The binding site on Csm2, a CRISPR system Cms protein from Clostridia, poses a mixed chemical problem: its helices place acidic side chains and lysines right beside aromatic and aliphatic ones. The structures here are computed models, so every effect on binding is a prediction rather than a measurement.

Target sequence: MPNVNIRALKNEILKEVKTAINPDKDKDGKVFSEVAKKTGHLLKESNVTVTQLRKVFTEVKRLSPEDENYKYKLKLLKAKMAYTSGRFPKLKDFQDIVDEALPIAEQNEKTLERFKDFFEAVVAYHKFFGGRE

Starting nanobody (VHH): QVQLVESGGGLVQAGGSLRLSCAASGRTFEILRMAWFRRAPGKEREFVAAIRWYLGQTYYTDSVKGRFTISRDHAKNTVSLQMNSLRPEDTAVYYCAAQLVPGPGAELFGSWGQGTRVTVSA

In silico complex, binder last:
């Protein structure tokens, strides 16, 4: 879509991402699905590749509510996002979106699992829009 | 829709190994998780193992930990279950299932294969 307004799309995502990560506020997943799709679209239009997204997969995978240190690992993920976007500035918008979601993701098991689902759905939609490897 | 087809079942002696495979086709970009369930004769279907499609995190029921390994191959759109140190109580029909976007509710796995039979003889 050659005329996608990335800034406007980012602002739409930022307004709703906290709701998308909260299963109690988005029980049927409609906000989750729309925000994940918009985020995948934004990343494709920002020329983010799957390889660049993979750089944080290990940190996201490690997040588990059974881990007594999972809130600390969320802070490590925040640092990894900042490091990765410093090396690949096209990831700055994704960093901002993840930063907005993290306070909700850390609240309990349901929000943490929804955050992991969100990350995967974003990858799926990035691929749907034709995101490159 | 996502279509799932299992293969690799058969007859094996206790202590032996089998590798099950499940090929996914259709709208495979919707897959969030793939899983194996099994149903032994006279019993309810039970969870065996699952894997997050993109993140690769794995989950196992206790009775198979250390013996079974789930893996996925994005290039082939397949999930596999390597079953080692098989026991007669592993005898069951094994089903492949997929959880799709958008996520959950009471029906976490919305696509199912037809099943493949595994028989473990003493």
């Amino acid at each position: 879509m050659p005329n996608v307004n990335i800034r406007a799309l980012k602002n739409e995502i930022l307004k709703e991402v906290k709701t998308a990560i909260n299963p109690d506020k988005d029980k049927d997943g409609k906000v989750f699905s729309e925000v994940a799709k918009k985020t995948g679209h934004l990343l494709k239009e920002s020329n983010v590749t799957v390889t660049q997204l993979r750089k944080v997969f290990t940190e996201v995978k490690r997040l588990s509510p059974e881990d007594e240190n999972y809130k600390y690992k969320l802070k490590l993920l925040k640092a990894k996002m900042a490091y990765t976007s410093g090396r690949f500035p096209k990831l700055k918008d994704f960093q901002d979106i993840v930063d907005e979601a993290l306070p909700i993701a850390e609240q309990n098991e349901k929000t943490l699992e929804r955050f992991k689902d969100f990350f995967e759905a974003v990858v799926a939609y990035h691929k749907f829009f034709g995101g490159r490897e | 829709q996502v279509q799932l087809v299992e293969s690799g079942g058969g007859l094996v002696q206790a202590g032996g190994s089998l590798r099950l495979s499940c090929a996914a086709s259709g709208r495979t970009f919707e897959i969030l998780r793939m899983a194996w369930f099994r149903r032994a004769p006279g019993k309810e279907r039970e969870f065996v193992a699952a894997i997050r499609w993109y993140l690769g995190q794995t989950y196992y029921t206790d009775s198979v930990k250390g013996r079974f390994t789930i893996s996925r191959d994005h290039a082939k759109n397949t999930v596999s279950l390597q079953m080692n140190s098989l026991r007669p109580e592993d005898t069951a029909v094994y089903y492949c299932a997929a959880q799709l976007v958008p996520g959950p509710g009471a029906e976490l796995f919305g696509s199912w294969g037809q099943g493949t039979r595994v028989t473990v003889s003493a």

Numbering is sequential along each chain, not by an antibody scheme. At the start, binder R33 (CDR1) and R52 (CDR2) formed salt bridges with target E113 and D117, and R52 also paired with target E120. Binder Y54 and L55 (CDR2) lay against the neighbouring nonpolar surface, while F29 (CDR1) and V101 (CDR3) met target F128 and Y125, respectively.

## Mutant 1: P104G, A106W

The P104G/A106W mutant versus the running best, then the starting design: they were predicted to bind about the same. Neither CDR3 position had held a steady contact, and afterwards only W106 grazed target E113, probably too lightly to matter. Neither mutation was kept.

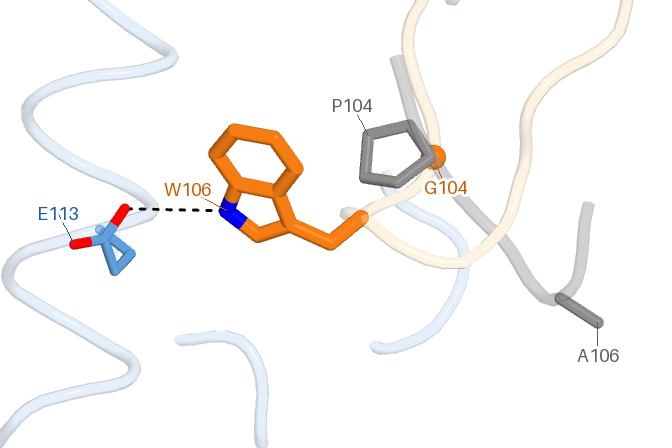
P104G and A106W near target E113, with the old binder laid onto the new pose (old side chains gray, new orange, target residues blue). Dashes in these pictures mark polar contacts in a single prediction; the text goes by what most predictions agree on, which may be fewer bonds.

## Mutant 2: Y54F, P102F

Against the running best, Y54F/P102F lost on predicted affinity and was dropped. Without its hydroxyl, binder residue 54 kept its backbone hydrogen bond to target E120, but its packing shifted from target E120 and A124 to V50 and F57. In CDR3, F102 reached target Y125 and F128, where proline had only brushed G29 and S33. The added aromatic contacts do not explain the loss, and either mutation could be responsible.

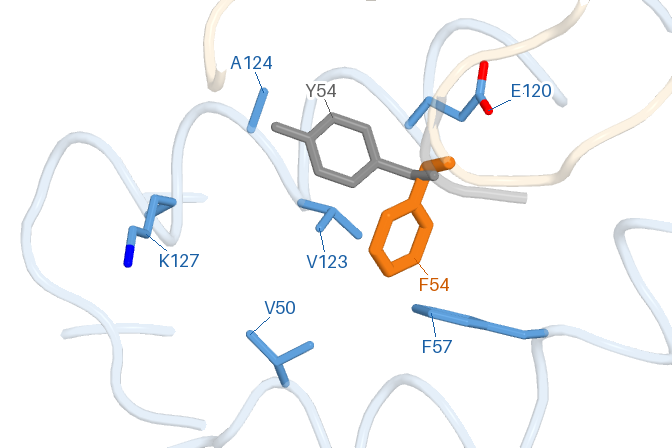
Y54F with target V50, F57, E120, V123, A124 and K127.

## Mutant 3: L32I

According to the prediction, L32I bound the target better than the running best, and it was carried forward. This CDR1 side chain stayed against target E120 but left A121. Elsewhere, binder W53 gained a backbone hydrogen bond to target E120, and binder Y59 a hydrogen bond to target E113. Binder R52 lost its salt bridge to E120 but also its closeness to the like-charged target K116. The β-branched isoleucine may have helped indirectly, by changing how CDR2 sat.

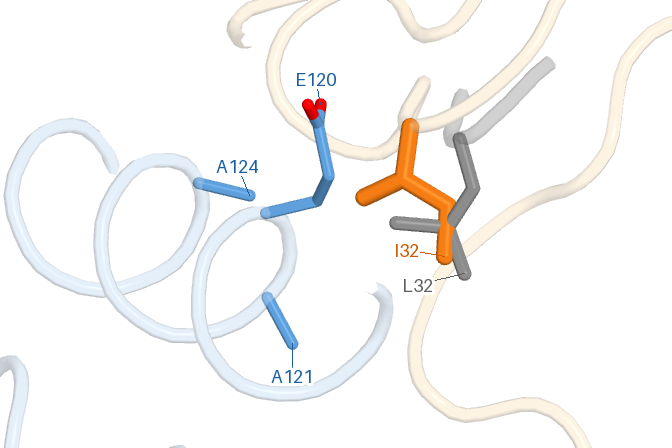
L32I with target E120, A121 and A124.

## Mutant 4: Q57D, G105N

With the running best as the baseline, Q57D/G105N raised predicted affinity, and both mutations were kept. In CDR2, glutamine's hydrogen bond to target K116 became an aspartate salt bridge. In CDR3, residue 105 only skimmed the target loop around D28, before and after. The charge pair is the likelier cause, perhaps also offsetting binder R52's renewed closeness to that lysine, though it was not tested alone.

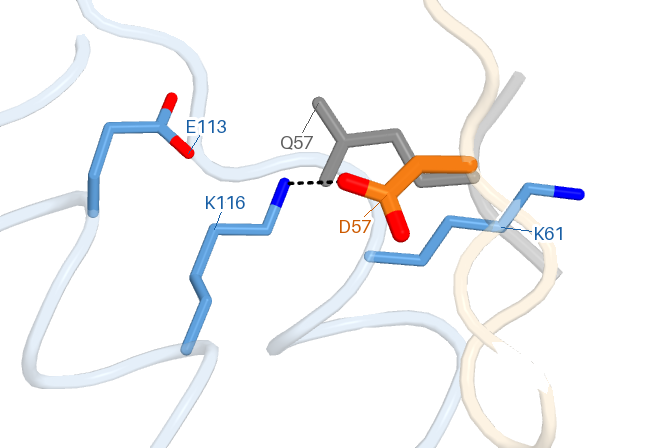
Q57D with target K61, E113 and K116.

## Mutant 5: N105G, E107K

N105G/E107K versus the running best: modelled binding was about equal, so neither mutation was adopted. The restored glycine brushed target K27 and D28, and CDR3 residue 107 had no lasting contact with either charge. This suggests that binder N105 had contributed little to the previous gain.

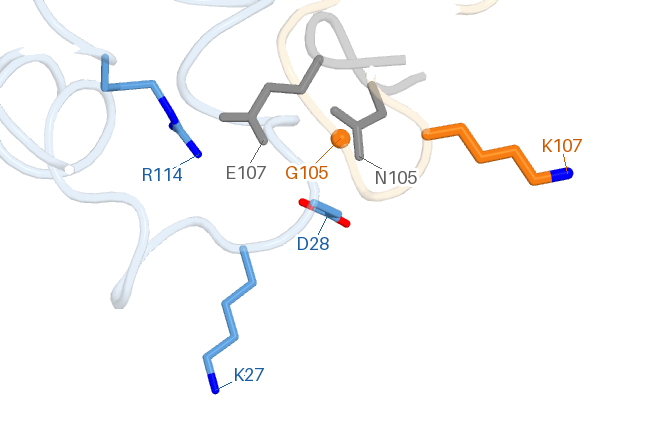
N105G and E107K with target K27, D28 and R114.

## Mutant 6: G56D, D57S

Against the running best, G56D/D57S lost heavily on predicted affinity and was discarded. Serine gave up the salt bridge to target K116, and the new aspartate next door in CDR2 merely grazed target K61, as glycine had. Binder R52 also stopped packing against target E120. The acid's exact position probably matters, although replacing a flexible glycine may have strained the loop too.

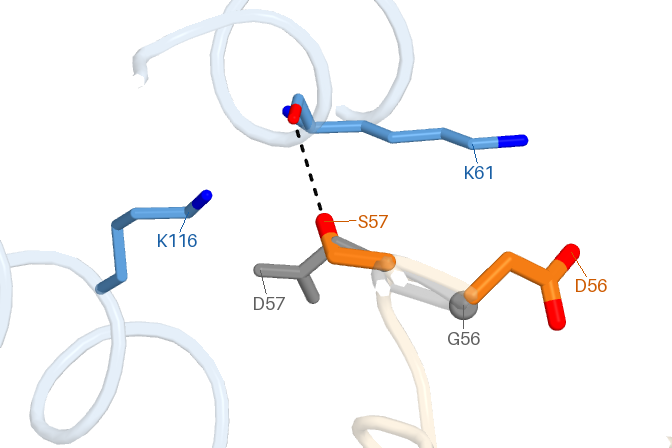
G56D and D57S with target K61 and K116.

## Mutant 7: P104G

According to the prediction, P104G bound much like the running best, which stayed in place. Proline and glycine both made only glancing contact around target D28 and G29, so the rigid ring seemed to add little at this CDR3 position.

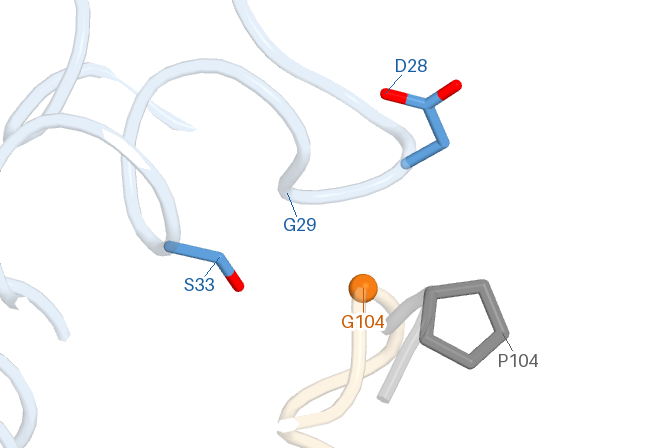
P104G with target D28, G29 and S33.

## Mutant 8: A106W

Relative to the running best, A106W kept predicted affinity near baseline and was not retained. Alanine had scarcely reached target S33, whereas tryptophan rested against target F32 and D117. The cost of partly burying that aspartate may have cancelled the extra CDR3 packing.

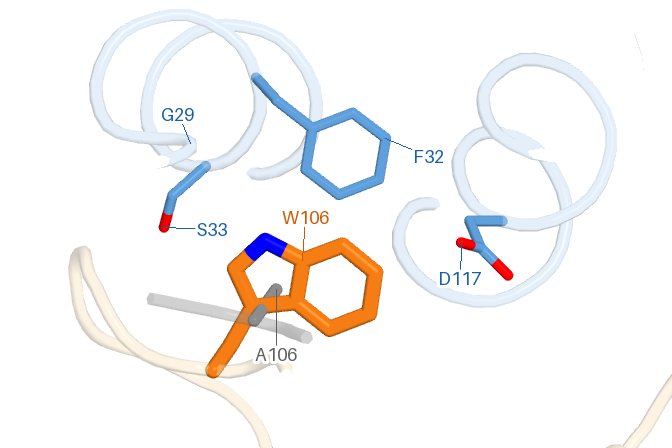
A106W with target G29, F32, S33 and D117.

## Mutant 9: I32L, D57Q

I32L/D57Q versus the running best: the mutant was predicted to bind far more weakly and was set aside. Leucine regained target A121, while glutamine reduced the salt bridge with target K116 to a hydrogen bond. Binder N105 was still present, so the result supports the joint value of I32 and D57 without dividing the credit.

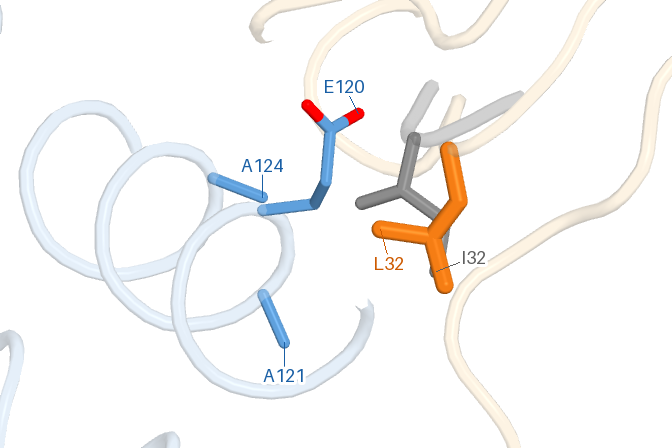
I32L with target E120, A121 and A124.

## Mutant 10: R52K, V101Y

Against the running best, R52K/V101Y lost by a wide margin on predicted affinity and was dropped. Binder R52 had paired with target E113 and D117 and hydrogen-bonded to the E113 backbone, while V101 had sat against target A121 and Y125. The mutant could not be placed reliably, leaving its contacts unknown. Lysine may lack the hydrogen-bonding breadth of arginine, or tyrosine may be too bulky here.

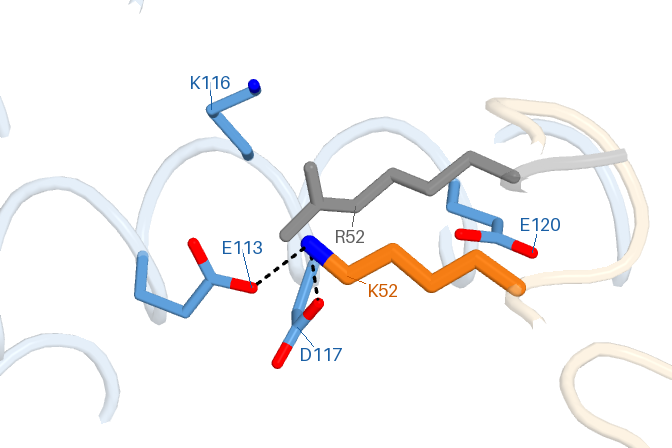
R52K with target E113, K116, D117 and E120.

## Mutant 11: R33N, Y54I

According to the prediction, R33N/Y54I bound far worse than the running best, and it was not kept. Neutral asparagine lost the salt bridge to target D117. Isoleucine retained target F57, E120 and V123 but not A124 or K127. Binder W53 also lost its bond to E120, and L55 its contact with F57, although P102 gained packing with target Y125. Lost charge, the missing ring or both could explain the drop.

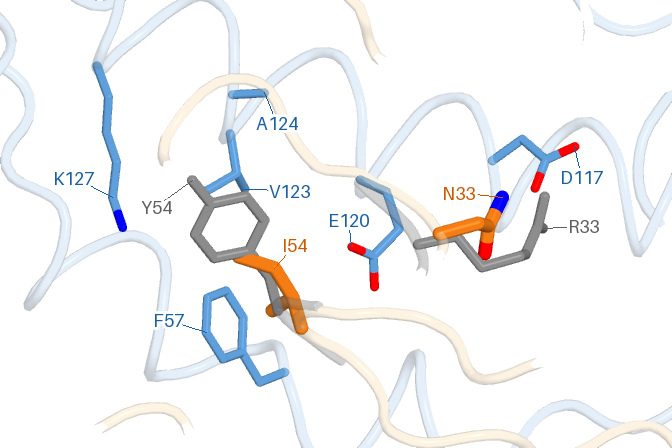
R33N and Y54I with target F57, D117, E120, V123, A124 and K127.

## Mutant 12: Y59A

With the running best as the baseline, Y59A left predicted affinity about level, and the tyrosine stayed. Alanine removed this CDR2 residue's hydrogen bond and packing with target E113. Those contacts were apparently dispensable, perhaps because binder R52 already engaged that glutamate.

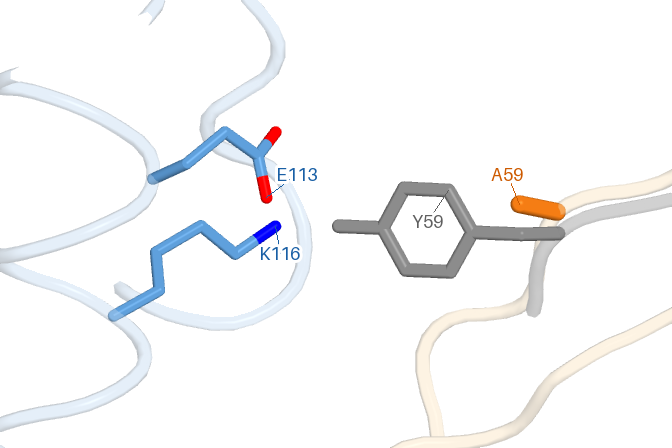
Y59A with target E113 and K116.

## Mutant 13: I32H, L55W

I32H/L55W versus the running best: computed binding was far weaker, and the mutant was rejected. Binder I32 had leaned on target E120, and L55 had nestled among target F57, V60, K116, F119 and E120. No dependable pose emerged for the mutant. Tryptophan may have overfilled the leucine's space, but the more polar histidine could also be responsible.

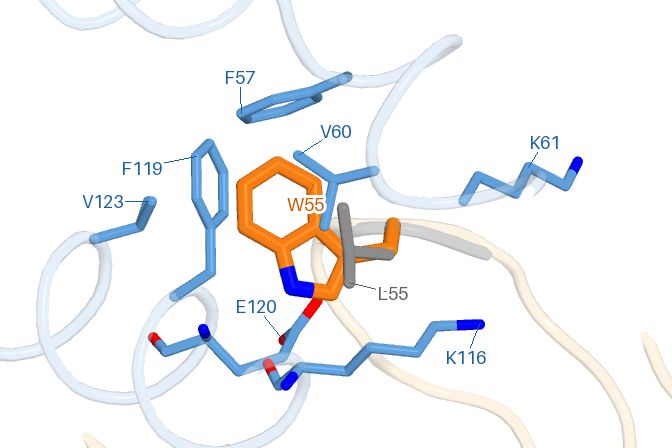
L55W laid onto the earlier design's pose, with target F57, V60, K116, F119 and E120.

## Mutant 14: R52S, V101L

Against the running best, R52S/V101L lost badly on predicted affinity and was discarded. Serine hydrogen-bonded to target E120 but gave up the salt bridges to E113 and D117, and binder W53, Y54 and Y59 each lost an interaction. Leucine added packing with target A124 but lost the backbone hydrogen bond to Y125. A disrupted CDR2 network seems the likelier cause, though V101L may have contributed.

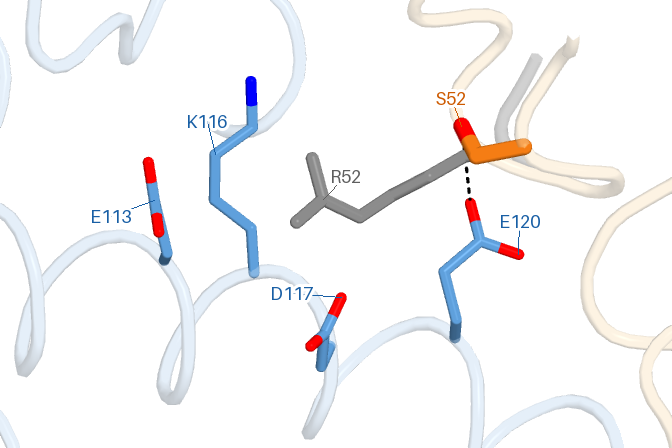
R52S with target E113, K116, D117 and E120.

## Mutant 15: R52S, P102V

According to the prediction, R52S/P102V bound far worse than the running best, which again stood. Binder P102 had only brushed target Y125, whereas R52 had engaged the acidic patch. The mutant's pose was too uncertain to give contacts. Every mutant lacking R52 fared far worse, which implicates the arginine, although each also carried a CDR3 mutation.

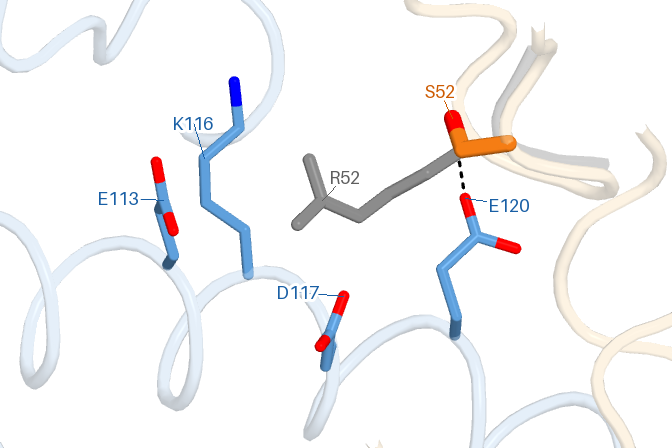
R52S beside target E113, K116, D117 and E120.

## The final design

The overall best was mutant 4, carrying L32I, Q57D and G105N. It was predicted to bind far better than the start, with moderate confidence in its modelled interface.

Final sequence: QVQLVESGGGLVQAGGSLRLSCAASGRTFEIIRMAWFRRAPGKEREFVAAIRWYLGDTYYTDSVKGRFTISRDHAKNTVSLQMNSLRPEDTAVYYCAAQLVPGPNAELFGSWGQGTRVTVSA

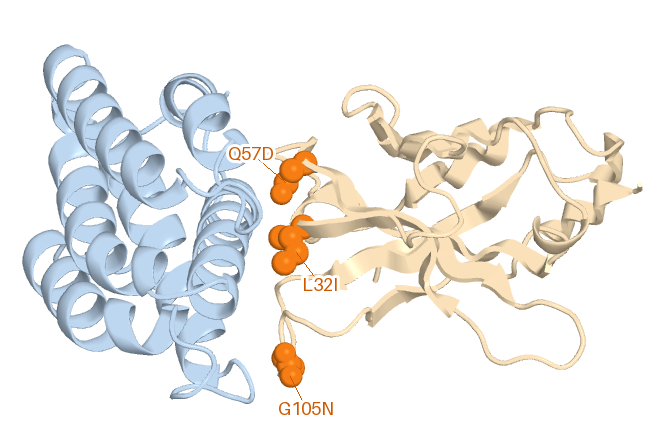
The final complex, with the target pale blue, the binder pale orange and side chains that differ from the start as orange spheres.

## What this target wants

The predictions favor a CDR2-centred interface that matches both of the site's charges: binder arginines at 52 and 33 for the target's E113/D117 patch, and aspartate at 57 for target K116. Alongside these, they favor binder isoleucine over leucine at 32, tyrosine at 54 and leucine at 55 against the surface around target F57, and valine at 101 against target Y125. Only the preference at 32 was isolated; the rest are inferred from paired mutations.

Changes at binder 59 and 104 to 107 appeared to offer little. The predictions argue against replacing either arginine, moving the acid off 57, or altering the shapes of 54 and 55.